Mutating a minibinder against P53 and DNA damage-regulated protein 1

The target was P53 and DNA damage-regulated protein 1 from Dreissena polymorpha.

Target sequence: MMAYGSPHTSVRGHEGQGKVMELMYEMEMAAEDILTDKQQIIDLDRKRQKTREAIRVLSKDHKSDKHWVCVGNMFLKLPAARTKTVLNEDFNKLDGEINSLRTNLKQKVNKLRDLEMKEDIKGFNLTPLSKSDLQHIDNYF

Starting binder: SIRELLESLALISVAPERAPEPERRAYVAAARRVAREHGVELEMADGGGRPPGSLPIQFDPDRILARIQ

Predicted complex (target, then binder):
Amino acid sequence: MMAYGSPHTSVRGHEGQGKVMELMYEMEMAAEDILTDKQQIIDLDRKRQKTREAIRVLSKDHKSDKHWVCVGNMFLKLPAARTKTVLNEDFNKLDGEINSLRTNLKQKVNKLRDLEMKEDIKGFNLTPLSKSDLQHIDNYF
Amino acid sequence: SIRELLESLALISVAPERAPEPERRAYVAAARRVAREHGVELEMADGGGRPPGSLPIQFDPDRILARIQ
């Protein structure tokens, strides 16, 4: 029985086509995962900056031992010392999350680069991630 | 403790704002009860802006709840 789906697959057979498509899918998934993590780091860094500013504002205000702070659509009058403790805990957690994501992101970028080297070695003639995508990610190292 | 207060209010604050009026009253009543149990004054933001002398300090309910998990 003959398969007639591809009239001239002289470079690779059906098994070769399946492996090329699998590699392309793996590379695309790795690239998307990297971009998602990059955006998450940006978002967490913004939250860390807001937390740092809140700590600074609270530390400079000496006129009251209680202050109105916001939670969702509510304002609470909280003791300054305890509010500062909670904010410091939140800052440390954000900082740890960002550092962990950056370390993990470096590993994901290395994995994508390894996949691109496999494509080159096999001669599949695939197009790698764009230069701008990779350069932007490398700025986190 | 303040952390426990913040966790309780974060759970209440993620309730849908489109909830029917009786359900919204129950959310507000629950928030006031929890604040009272902790000896903390509470004001709703939707009635007339920020309390006088408030600081630009915000706790994100989603971040509070993520710490519980």

All structures and binding outcomes here were computed, and none was measured.

1. The first mutant was S1D/I57Y. Binder Ser1 grazed target Arg82, while Ile57 lay against target Ala54, Leu58, Val69 and Leu87 and shared a backbone hydrogen bond with Cys70. The predicted binding verdict was favorable, and this mutant became the template, the design on which further mutations were made. Asp1 formed a salt bridge with target Arg82. Tyr57 traded Leu58, Val69 and the backbone bond for target Lys50 and Thr51, and binder Asp60 paired with target Lys47. The added charge pairs or the ring's reach along the target helix could explain the gain.

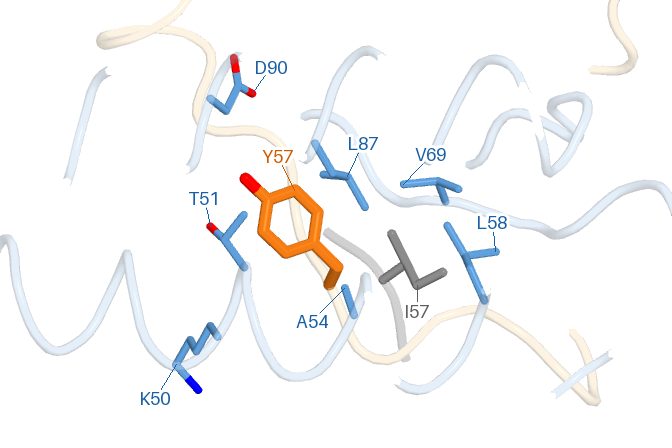
I57Y, with the old side chain gray, the new one orange and target residues, including Lys50, Thr51, Ala54 and Leu87, blue. Throughout, dashed lines are the polar contacts of just the one model drawn; the text goes by what most predictions agree on, which may be fewer bonds.

2. M44P/Y57V changed binder Met44, a strand residue resting on target Met74, and the new tyrosine on the target helix. Predicted binding dropped sharply. Val57 recovered much of the original isoleucine's footing but lacked target Lys50, Thr51 and Leu87, and Pro44 only brushed target Asn73 and Met74. Proline suits strands poorly, so backbone strain may have compounded the lost packing.

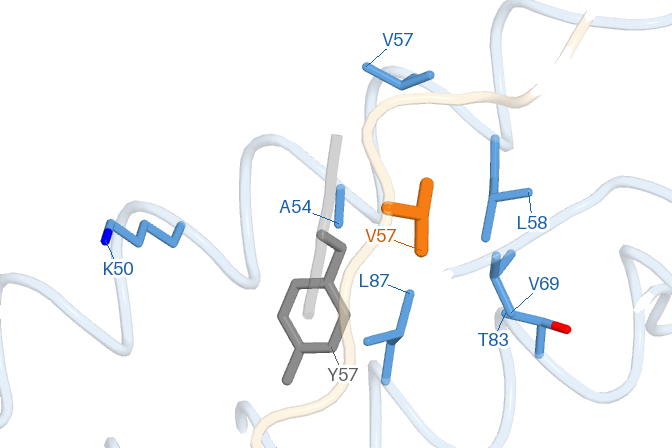
Y57V among target Lys50, Ala54, Leu58, Val69 and Leu87.

3. L9R/L42I replaced binder leucines in the first helix and the strand, both touching target Met74 and Leu76. This mutant was predicted to engage the target far less tightly than the template. Ile42 kept those partners, whereas Arg9 found no lasting contact. A charge at a greasy patch seemed the likelier problem, although neither mutation was tested alone.

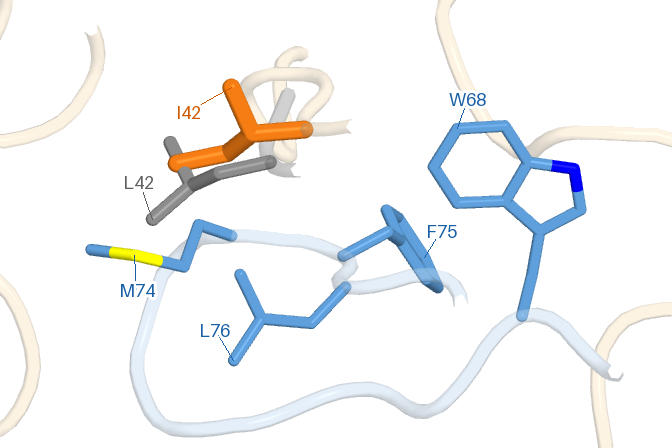
L42I beside target Trp68, Met74, Phe75 and Leu76.

4. P16L/E43L altered binder Pro16, a helix residue with no stable target contact, and Glu43, a strand residue that touched target Trp68 and hydrogen-bonded backbone to backbone with Phe75. Modelled binding surpassed that of the template, so both mutations were carried forward alongside S1D/I57Y. The contacts were unchanged and did not explain the gain. Leucine may have suited the face of Trp68 better than a carboxylate did, or removing proline may have steadied the helix.

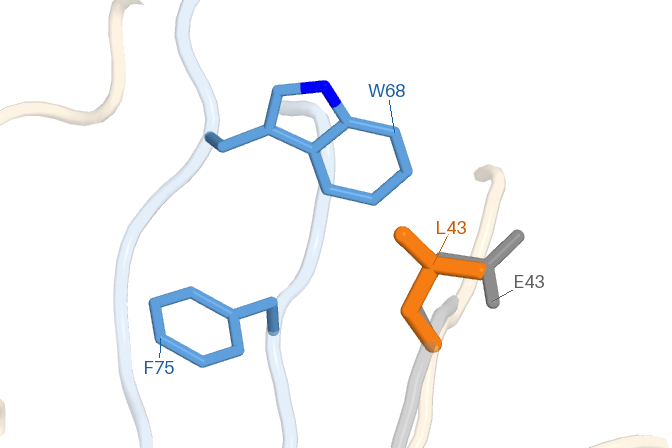
E43L next to target Trp68 and Phe75.

5. L55F/F59L exchanged side chains within the binder's long loop. Leu55 had touched target Ala54, Val57, Leu58 and Val69, with a backbone bond to Trp68, and Phe59 had nestled among target Val69, Val71, Val86 and Leu87. The computed verdict on binding was strongly unfavorable. Phe55 held no persistent contact, and Leu59 lost target Leu87 while meeting Asp90. The ring was perhaps too bulky at position 55, and leucine too small at 59.

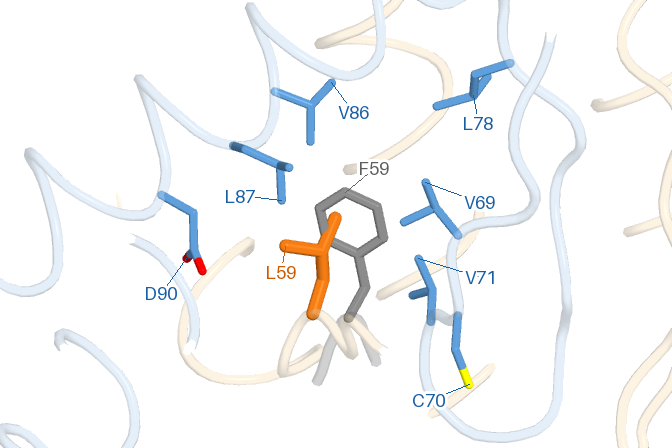
F59L amid target Val69, Val71, Val86, Leu87 and Asp90.

6. S54P/F59Y changed binder Ser54, which leaned on target Trp68, and added a hydroxyl to Phe59 in its hydrophobic pocket. Binding fell steeply in the prediction. Pro54 came away from the target, and Tyr59 kept only target Val71 and the backbone bond to Cys70. Proline may have bent the loop unfavorably, and a hydroxyl would be costly to bury.

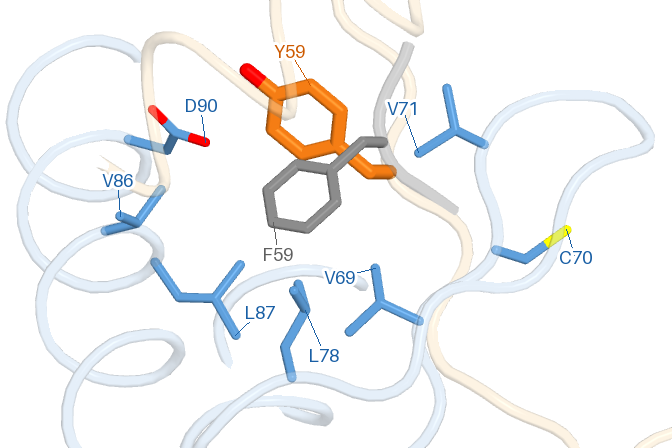
F59Y with target Val69, Cys70, Val71, Val86 and Leu87.

7. I2V/Q58Y involved binder Ile2, on the first helix against target Leu78 and Arg82, and loop residue Gln58, against target Cys70. The mutant was expected to bind about as tightly as the template, which was retained. Val2 kept its partners and added target Val86, while Tyr58 added target Gly72. Both positions seemed to tolerate these side chains, though opposing effects could have cancelled.

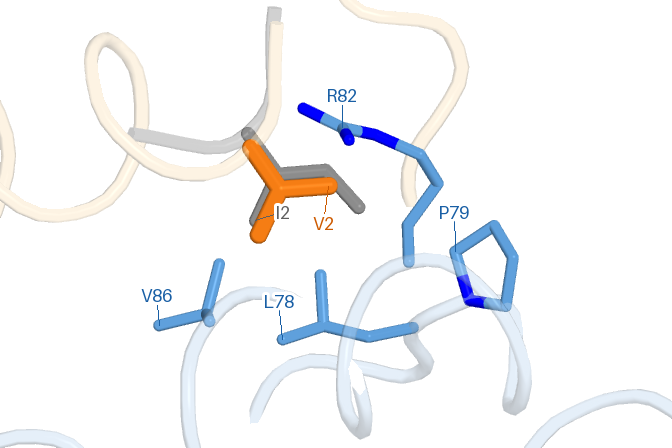
I2V near target Leu78, Pro79, Arg82 and Val86.

8. Y57L/F59Y changed both aromatics in the binder loop. Tyr57 had contacted target Lys50, Thr51, Ala54 and Leu87, also hydrogen-bonding to Thr51 in this template, and Phe59 had filled the neighboring pocket. Predicted binding trailed that of the template. Leu57 reached only target Ala54, while Tyr59 lost target Val86 and met Asp90. Thinner coverage of the helix and a more polar ring probably both contributed.

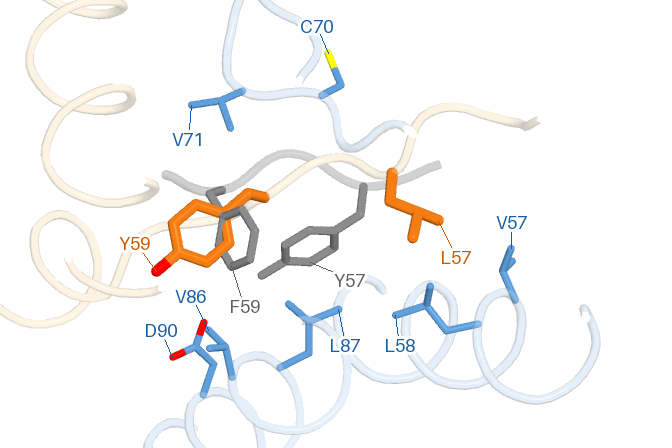
Y57L/F59Y with target Val57, Leu58, Val71, Val86, Leu87 and Asp90.

9. S54P/Q58Y recombined earlier mutations at binder Ser54, beside target Trp68, and Gln58, beside target Cys70. For this pair, the modelled binding verdict was heavily unfavorable. Tyr58 again added target Gly72, Pro54 again disengaged, and binder Arg50 lost target Phe75. Since Q58Y had appeared in a neutral mutant and both S54P mutants fared very poorly, proline was the stronger suspect.

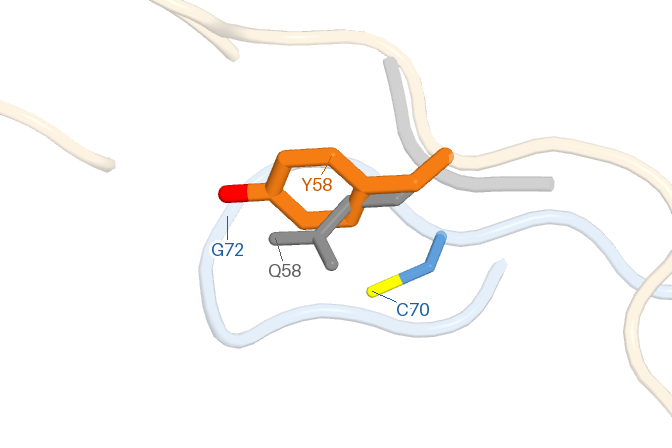
Q58Y beside target Cys70 and Gly72.

10. L6N/A45V changed binder Leu6, a helix residue lightly touching target Val71, Leu76 and Val86, and Ala45, just past the strand against target Asn73 and Phe75. Computed binding dropped a long way. Asn6 stayed marginal, and Val45 kept a backbone bond to Asn73 but no longer packed against it. Valine may have crowded a snug site, while asparagine brought an amide into nonpolar surroundings.

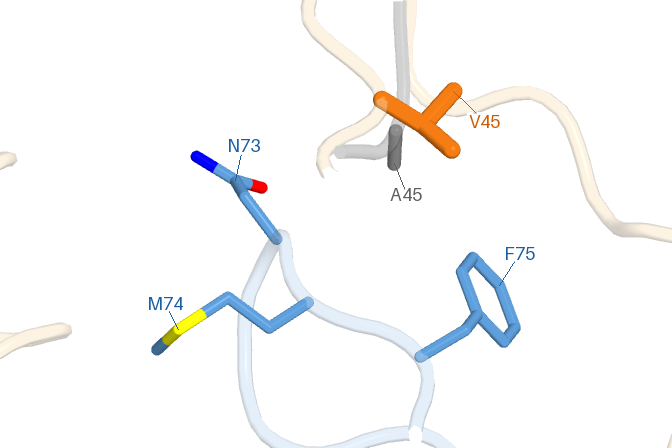
A45V alongside target Asn73, Met74 and Phe75.

11. I2E/A45L replaced binder Ile2, next to target Leu78 and Arg82, and Ala45, next to target Asn73 and Phe75. The mutant was modelled as gripping the target much less tightly than the template. Glu2 gained a salt bridge to Arg82 but gave up Leu78. Leu45, like valine before it, lost the packing against Asn73, again suggesting little room there, though the lost hydrophobic contact at position 2 could also have mattered.

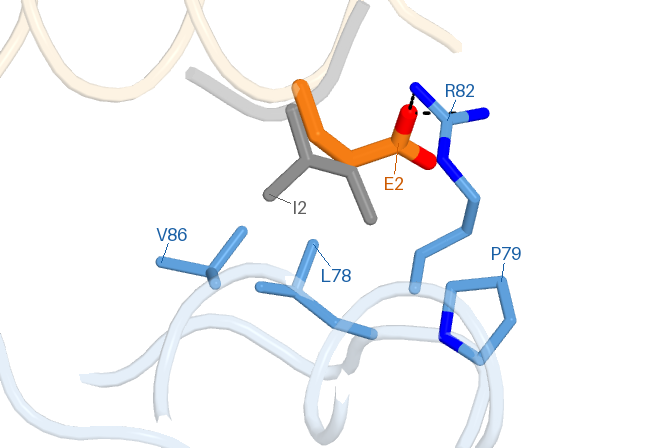
I2E near target Leu78, Arg82 and Val86.

12. L43H/P51A altered binder Leu43, on target Trp68, and loop residue Pro51, on target Trp68 and Phe75. Its predicted binding fell short of the template's. Both new residues kept those partners, so their own contacts gave no explanation. Elsewhere, binder Glu41 stopped packing against target Lys77 and binder Arg50 left target Phe75, hinting that a more polar strand or a looser loop had shifted the fit.

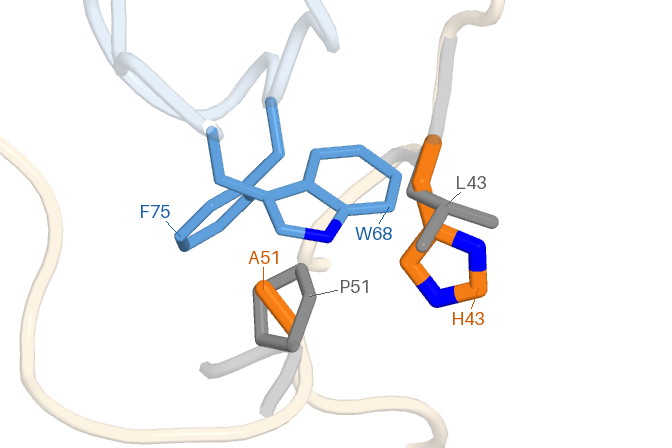
L43H/P51A with target Trp68 and Phe75.

13. L43Y/P52Y put tyrosines at binder Leu43, which rested on target Trp68, and Pro52, which only skimmed it. The binding prediction was unfavorable. Tyr43 preserved the leucine's contacts and Tyr52 made no lasting ones, while binder Glu41 lost target Trp68 and Lys77, including its backbone bond. Extra bulk may have pried up that end of the strand pairing.

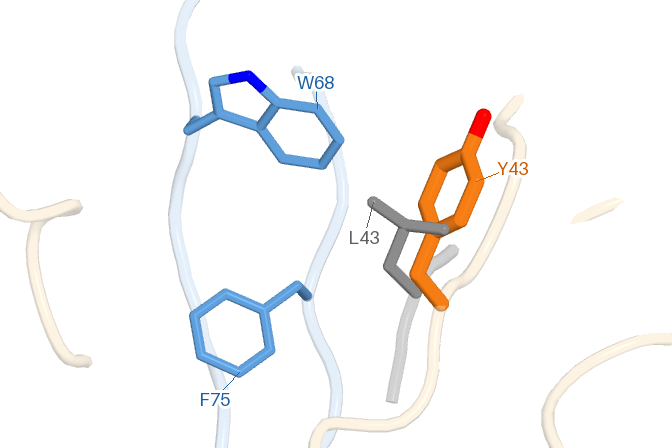
L43Y against target Trp68 and Phe75.

14. R3E/V40T changed binder Arg3, salt-bridged from the first helix to target Glu89 and Asp90, and Val40, just before the strand against target Leu76 and Leu78. Predicted binding declined. Glu3 lost the bridges and sat near the like charge of Glu89, and Thr40 kept only Leu76. Repulsion and poorer hydrophobic packing were both plausible causes.

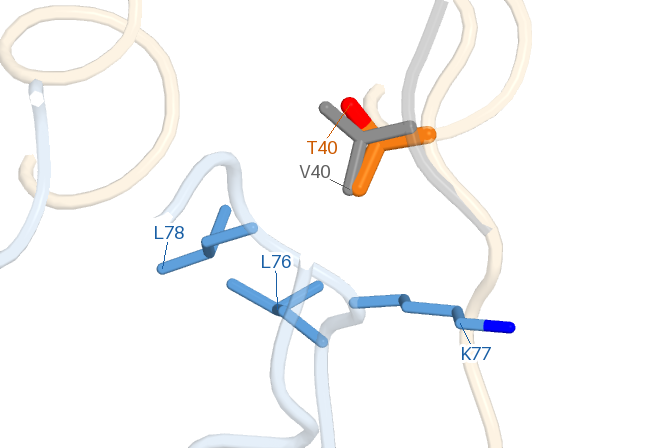
V40T beside target Leu76, Lys77 and Leu78.

15. I2A/R50A trimmed binder Ile2, which met target Leu78 and Arg82, and loop residue Arg50, which lay on target Phe75. This binder was predicted to hold the target less tightly than the template. Ala50 still touched Phe75, but Ala2 no longer reached Leu78. Glutamate had also lost that contact, whereas valine had kept it in the neutral mutant, which suggested that it mattered.

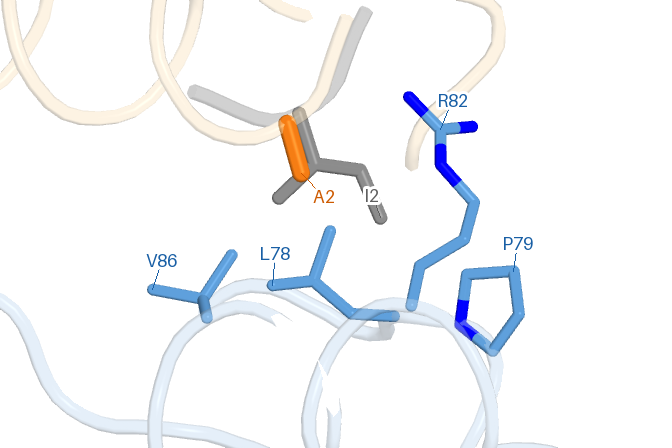
I2A with target Leu78, Pro79, Arg82 and Val86.

16. Y57S/R63A shortened binder Tyr57, spread over target Lys50, Thr51, Ala54 and Leu87, and Arg63, which reached from the last helix to touch target Lys47 and Leu94 and pair with Glu97. Computed binding lagged far behind the template's. Ser57 retained only Lys50, and Ala63 had no stable partner. The small side chains apparently could not span the gap to the target helices.

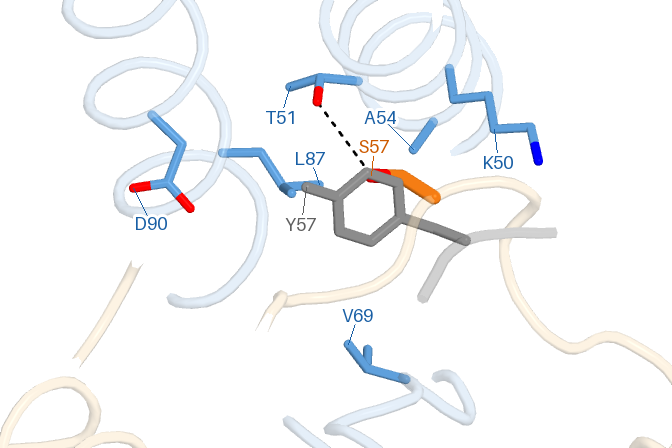
Y57S among target Lys50, Thr51, Ala54 and Leu87.

17. R3K/R63I replaced binder Arg3, paired with target Glu89 and Asp90, and Arg63, paired with target Glu97. The predicted verdict on binding was very unfavorable. Lys3 bridged only to Glu89, and Ile63 kept target Lys47 but lost Leu94 and Glu97. Arginine's length and broad charged group probably suited this acidic helix, although the blame could not be divided between the mutations.

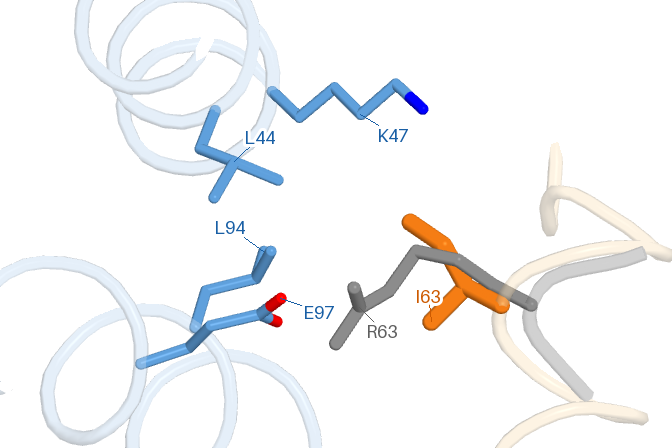
R63I near target Leu44, Lys47, Leu94 and Glu97.

The best design overall was mutant 4, carrying S1D/P16L/E43L/I57Y. It was predicted to bind better than the starting binder, with a confidently modelled interface.

Final sequence: DIRELLESLALISVALERAPEPERRAYVAAARRVAREHGVELLMADGGGRPPGSLPYQFDPDRILARIQ

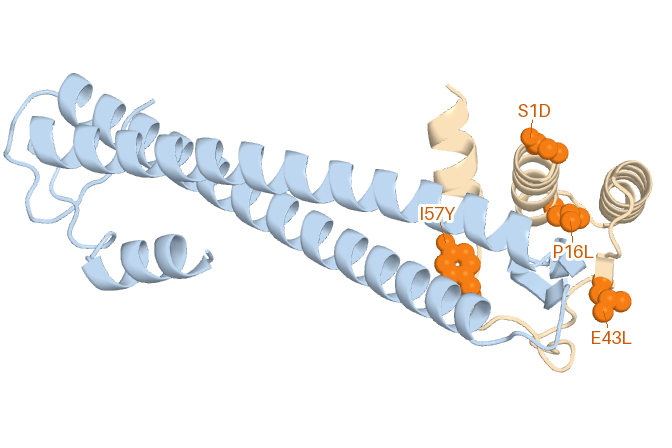
The final complex, with the target pale blue, the binder pale orange and side chains that differ from the start as orange spheres.

Because mutations came in pairs, preferences at single positions remained inferences. Along the target strand from Met74 to Leu78, the predictions favored backbone pairing through binder positions 41, 43 and 45, supported by nonpolar side chains at 2, 9, 40, 42 and 44. Leucine at 43, over target Trp68, and a small alanine at 45 featured in the best design. In the binder loop, they favored Leu55 and Phe59 in hydrophobic sites and Tyr57 reaching target Lys50 and Thr51. Around this core they favored complementary charges: binder Asp1 facing target Arg82, and binder Arg3 and Arg63 facing target Glu89, Asp90 and Glu97.

The predictions disfavored mutants with proline at binder position 44 or 54, extra bulk at 45 or 55, histidine or tyrosine at 43, leucine or tyrosine at 59, or smaller residues at 57. They also went against polar or charged groups at 2, 6, 9 and 40, alanine at 2, and the replacement of Arg3 or Arg63.